The target was a serine/threonine-protein kinase from Streptomyces.

Target sequence: MAGETPDQGEGRVINGRYRLLRTLGAGGMGRVWLAHDEELACEVAMKEIALPDVPMDASEPAQRIARARSEARHAARLRGHPHVATVHDVVEHEGLPWIVMEYVPDAVDLQAVIRSSGPLPPAQVARIGLAVLDALNTGHRIGILHRDVKPANILLAPNSSGDPYARVLLTDYGIALQPGSREPRITA

Starting minibinder sequence: SKALKELVEAIKKSKLSPKEIASFLDVLYPDFGEEGRKLKEKVKKVIEEGDENQKEKIIKLLEEFLKN

All structures here were modeled, so every effect on binding is a prediction rather than a measurement.

Variant V27M+L28Y had lower predicted affinity for the target than the running best, the starting design. In the binder's second helix, Val27 had rested against the target's Lys150, whereas methionine reached Pro151 and Ile154. Tyr28 kept the leucine's contact with the target's Val125, added Gly129, and hydrogen-bonded to the backbone of both. These additions did not explain the decline, and neither substitution could be blamed alone.

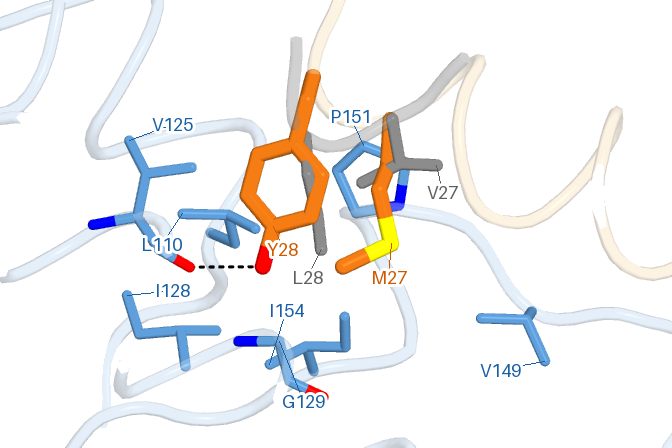
V27M+L28Y near the target's Val125, Gly129, Pro151 and Ile154, with old side chains in gray, new ones in orange and target residues in blue. Only one of the repeated predictions is pictured each time, with dashes for its possible hydrogen bonds; the description keeps to bonds found in a majority of the models.

I'd call A10W a heavy loser for predicted binding. Ala10, in the binder's first helix, had only grazed the target's Leu130 and Leu133, and with tryptophan there the complex could not be modeled reliably. A light contact can look like room to grow, but this gap was probably too shallow for an indole ring.

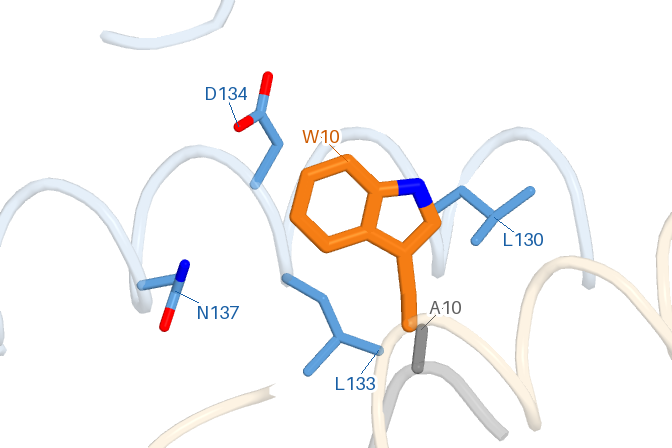
A10W beside the target's Leu130, Leu133 and Asn137.

For binding to the target, A3M+A10L was predicted to be very harmful. Both first-helix alanines had made only faint contact, Ala3 with the target's Ala123 and Ala126, and Ala10 with Leu130 and Leu133. Enlarging them left no dependable binding arrangement. Crowding at position 10 would fit the tryptophan result, although Met3 may have contributed.

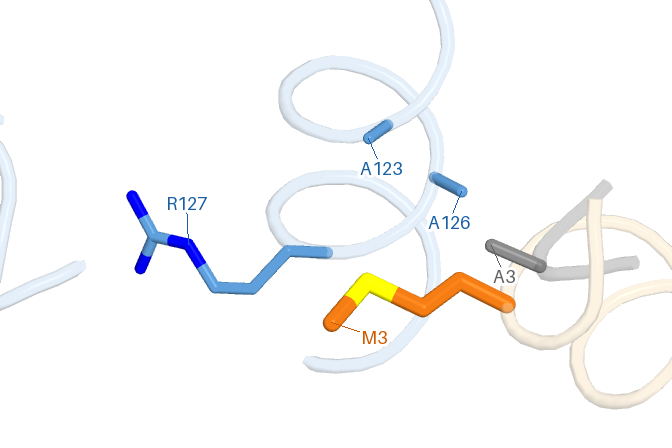
A3M beside the target's Ala123, Ala126 and Arg127.

If L7H+K15N+L16E were engineered into this binder, the target would be expected to find it a much looser partner. The binder's Leu7 had lain against the target's Gly129 and Leu130. In the following binder loop, Lys15 had skimmed Asn137 and His140, while Leu16 had covered Leu133 and Leu136. The variant gave no trustworthy complex, plausibly because polar groups had replaced two leucines facing a greasy surface.

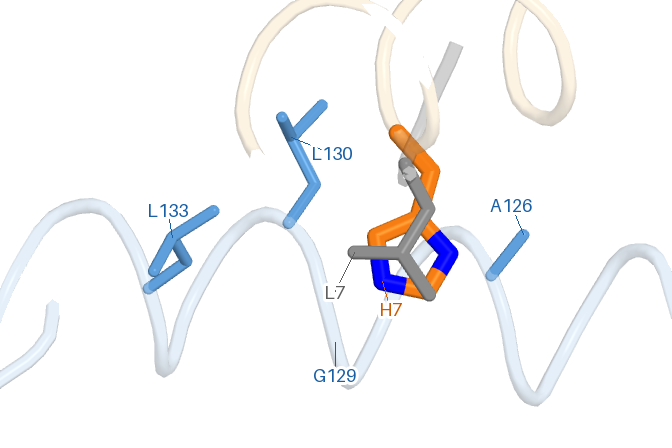
L7H near the target's Gly129, Leu130 and Leu133.

Variant V27W fell below the running best in predicted affinity. The binder's tryptophan traded valine's contact with Lys150 for a broad patch of the target: Leu110, Ile128, Val149, Pro151 and Ile154. Farther along, the binder's Asp31 lost both its hydrogen bond to the target's Leu120 backbone and its contact with Val125. I inferred that fitting the large ring had shifted the end of the second helix.

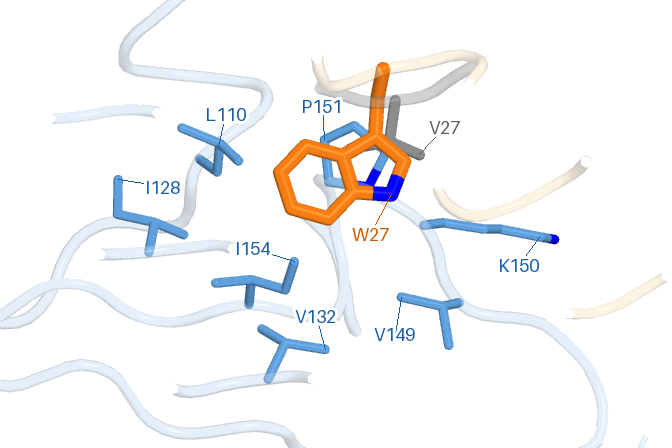
V27W among the target's Leu110, Ile128, Val149, Pro151 and Ile154.

I'd call E6K a winner for predicted binding, and it became the running best. Glu6, in the binder's first helix, had leaned on the target's Leu130, which lysine only brushed. The binder's Leu4 picked up the target's Val125, but the binder's Asp31 lost Pro119, Val125 and its hydrogen bond to Leu120. The contacts offered no clear explanation, though the charge reversal may have suited the surroundings.

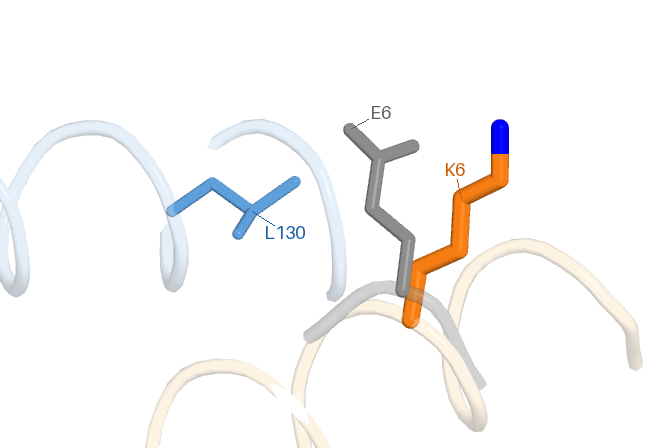
E6K beside the target's Leu130.

For binding to the target, V27L+L28V was computed to be harmful. In the running best, the binder's Val27 now sat against the target's Ile154, and leucine extended that to Val149, Lys150 and Pro151. Position 28 stayed only loosely in touch with Val125, and the binder's Leu4 lost that same target residue. A larger residue at 27 had again accompanied a decline, but Val28, which favors helices less than leucine does, could also have been responsible.

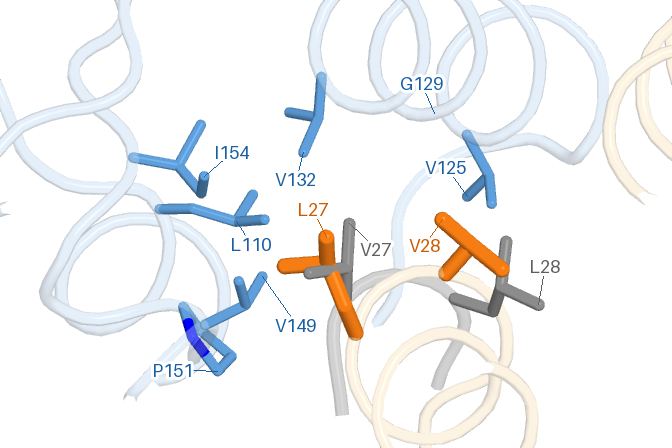
V27L+L28V near the target's Val125, Val149, Pro151 and Ile154.

If A10G+S23E+P30A were built into the binder, the target should, by prediction, find it a looser partner. Gly10 retained only a faint touch on the target's Leu133. In the binder's second helix, Glu23 grazed Val149 as serine had, and Ala30 kept proline's contact with Ile114. Elsewhere, despite some added packing, the binder's Glu20 lost its hydrogen bond to the target's His140, and the binder's Leu4 left Val125. Glycine may also have loosened the first helix, but its effect was not isolated.

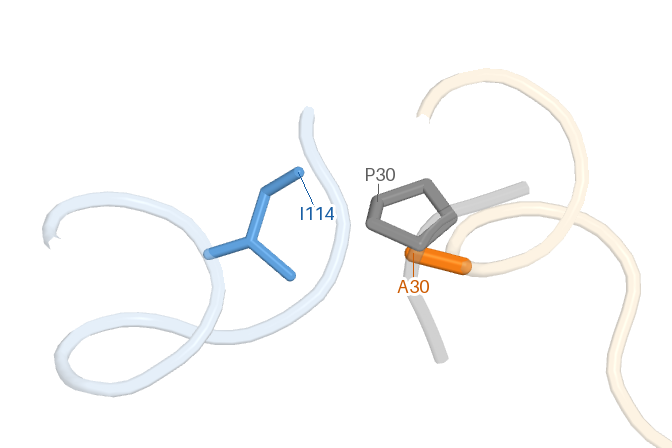
P30A beside the target's Ile114, with the old binder superimposed on the new pose.

Variant L7E had far lower predicted affinity than the running best. The binder's glutamate still reached the target's Leu130 but gave up Gly129. The binder's Leu4 came away from Pro122 and Val125, and its Val27 from Ile154, while new contacts formed elsewhere, suggesting a shifted interface. Burying a carboxylate without a partner is costly, and this single substitution argued that position 7 needed a nonpolar side chain.

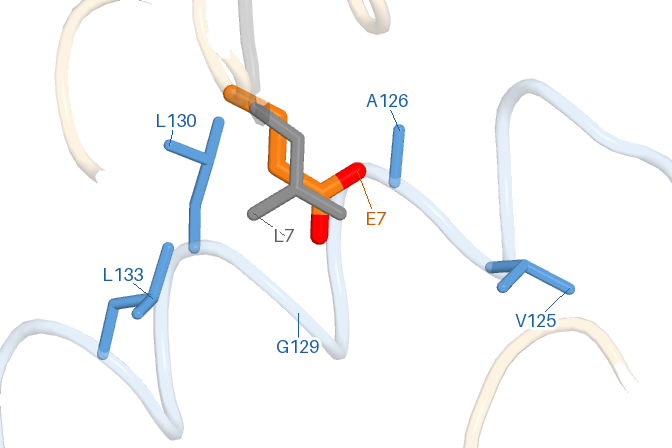
L7E near the target's Gly129, Leu130 and Leu133.

I'd call A3D+L7F+F24Y a loser by a wide margin for modeled binding. The binder's Ala3 had contacted the target's Ala123, and Leu7 had covered Gly129 and Leu130. Phe24, in the binder's second helix, had nestled among Gly129, Val132, Leu133 and Leu136. No credible complex emerged after the substitutions. A charge at 3, extra bulk at 7 or a buried hydroxyl at 24 could each have been the cause.

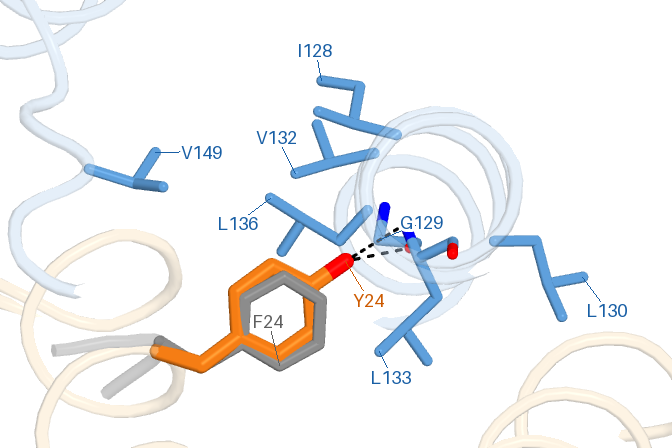
F24Y among the target's Gly129, Val132, Leu133 and Leu136.

For predicted binding, A10F was severely harmful. Replacing the binder's alanine, which lay just within reach of the target's Leu130 and Leu133, again left the docking uncertain. With tryptophan and phenylalanine each tested alone, the likeliest reading was that the helices approached too closely here for an aromatic ring, however well it matched the leucines chemically.

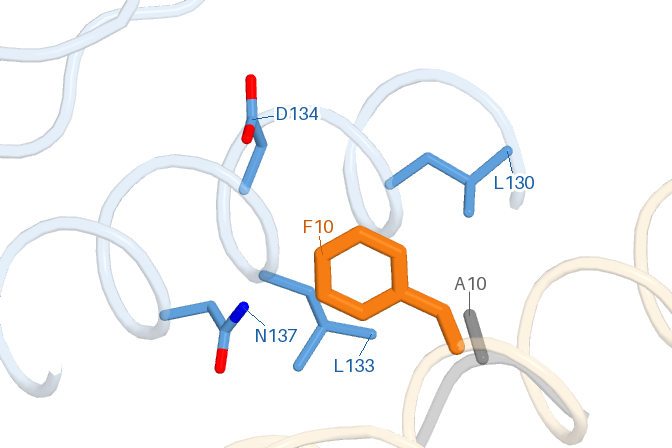
A10F beside the target's Leu130, Leu133 and Asp134.

If A3P+S14T+K15E were engineered in, the target would be expected to find the binder a tighter partner, and this variant became the running best, with E6K retained. Pro3 kept alanine's contact with the target's Ala123, near the start of the binder's first helix, where proline is often tolerated. In the binder's loop, two glancing contacts became hydrogen bonds: Thr14 to the target's Asn137, and the backbone of Glu15 to His140. The binder's Leu16 also moved from Leu133 to His140. A better-seated loop seemed a reasonable explanation, though no one substitution could take the credit.

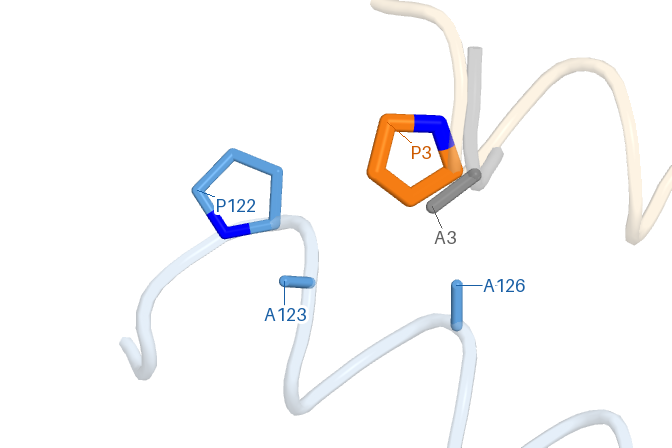
A3P near the target's Pro122, Ala123 and Ala126.

Variant L16F dropped far below the running best in predicted affinity. The binder's leucine had touched the target's Leu136 and His140, and phenylalanine added Leu133 and Asn137. However, the new hydrogen bonds from the binder's Thr14 and Glu15 both disappeared. The rigid ring probably pushed the loop out of position, costing more than its extra packing returned.

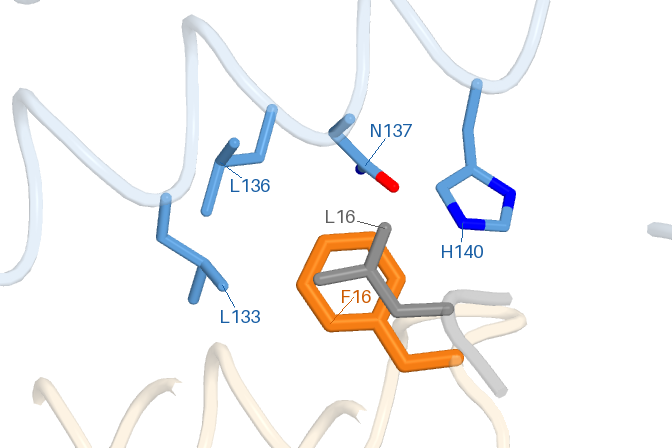
L16F among the target's Leu133, Leu136, Asn137 and His140.

I'd call L7M+E15L+E20L a major loser for computed binding. The binder's Met7 preserved leucine's contacts with the target's Gly129 and Leu130. Leu15, however, lost the backbone hydrogen bond to the target's His140, and Leu20 gave up glutamate's bond to that histidine, settling against His146 instead. Leaving His140 without these polar partners was the most visible cost, although Met7 could not be cleared.

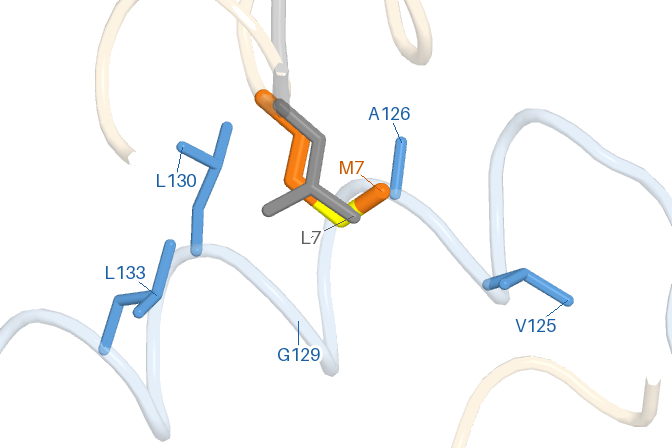
L7M near the target's Gly129, Leu130 and Leu133.

For binding to the target, D26N+D31E was predicted to be beneficial, and both substitutions joined the running best. In the binder's second helix, Asp26 had hovered near the target's Val149 and Pro151, whereas asparagine hydrogen-bonded to the Val149 backbone. Its amide can donate a hydrogen bond, which a charged aspartate cannot. The longer Glu31 exchanged the target's Pro119 for Ile114 while keeping Val125 and a backbone hydrogen bond to Leu120. The binder's Leu4 also regained Val125, and its Glu20 reached Leu145. Either substitution, or both, could have produced the gain.

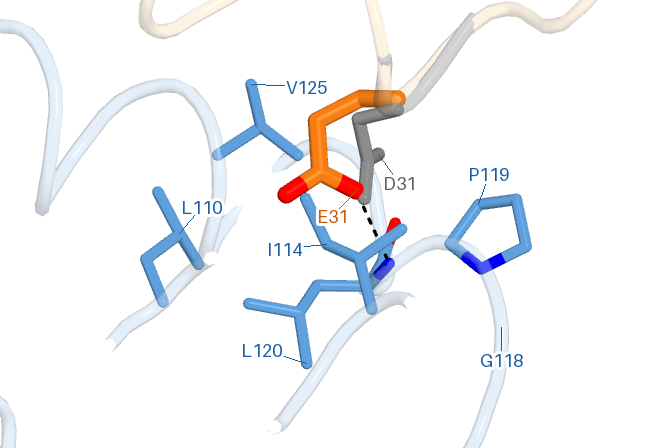
D31E near the target's Ile114, Pro119, Leu120 and Val125.

If L16M were engineered into this binder, the target would be expected to find it an essentially unchanged partner, so Leu16 stayed. Methionine met the same target residues, Leu136 and His140. Its flexible chain presumably fitted the space much as leucine did, without the disturbance seen with phenylalanine.

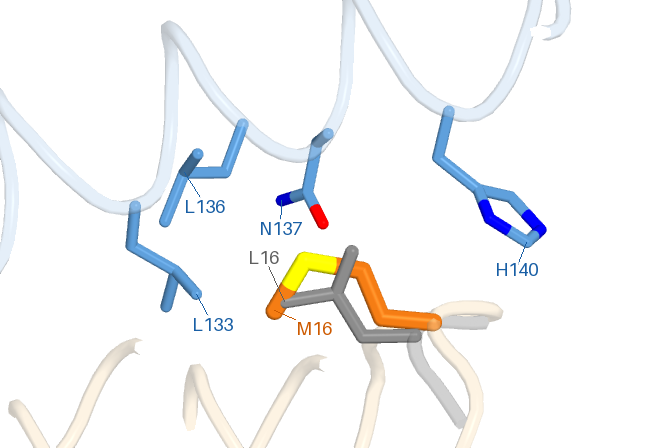
L16M near the target's Leu136 and His140.

The best design overall carried A3P+E6K+S14T+K15E+D26N+D31E. Its predicted binding was far better than that of the starting design, and its interface was modeled with confidence.

Final sequence: SKPLKKLVEAIKKTELSPKEIASFLNVLYPEFGEEGRKLKEKVKKVIEEGDENQKEKIIKLLEEFLKN

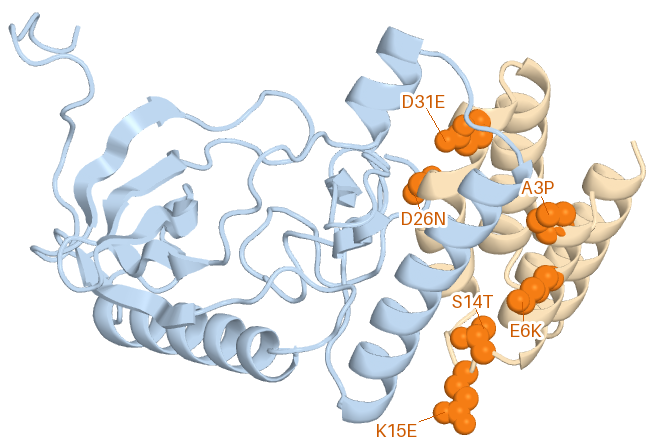
The final complex, with the target in pale blue, the binder in pale orange and side chains that differ from the start as orange spheres.

Taken together, the predictions favored a closely fitting nonpolar center on the target helix running from Pro122 to Leu136. The binder supplied it with Leu4, Leu7 and Phe24, flanked by leucine or methionine at 16 and by Val27 against the target's Ile154. Alanine was the preferred residue at 10. Lysine was favored over glutamate at 6, and proline was accommodated at 3.

Around that center, the predictions favored polar partners: the binder's Thr14 for the target's Asn137, its Glu15 backbone and Glu20 for His140, and its Asn26 and Glu31 for the backbones of Val149 and Leu120. The final model also engaged the target's C-terminal stretch, through a salt bridge from the binder's Lys19 to Glu183, a hydrogen bond from its Ser23 to the Arg185 backbone, and third-helix packing against Ile186 and Thr187. No variant tested those contacts individually.

The predictions argued against aromatic rings at binder positions 10 and 16, a negative charge at 7, extra bulk at 27, and substitutions that stripped His140 of its hydrogen bonds. Larger side chains repeatedly touched more of the target while predicted binding fell, so the models favored added contact only when the surrounding fit survived.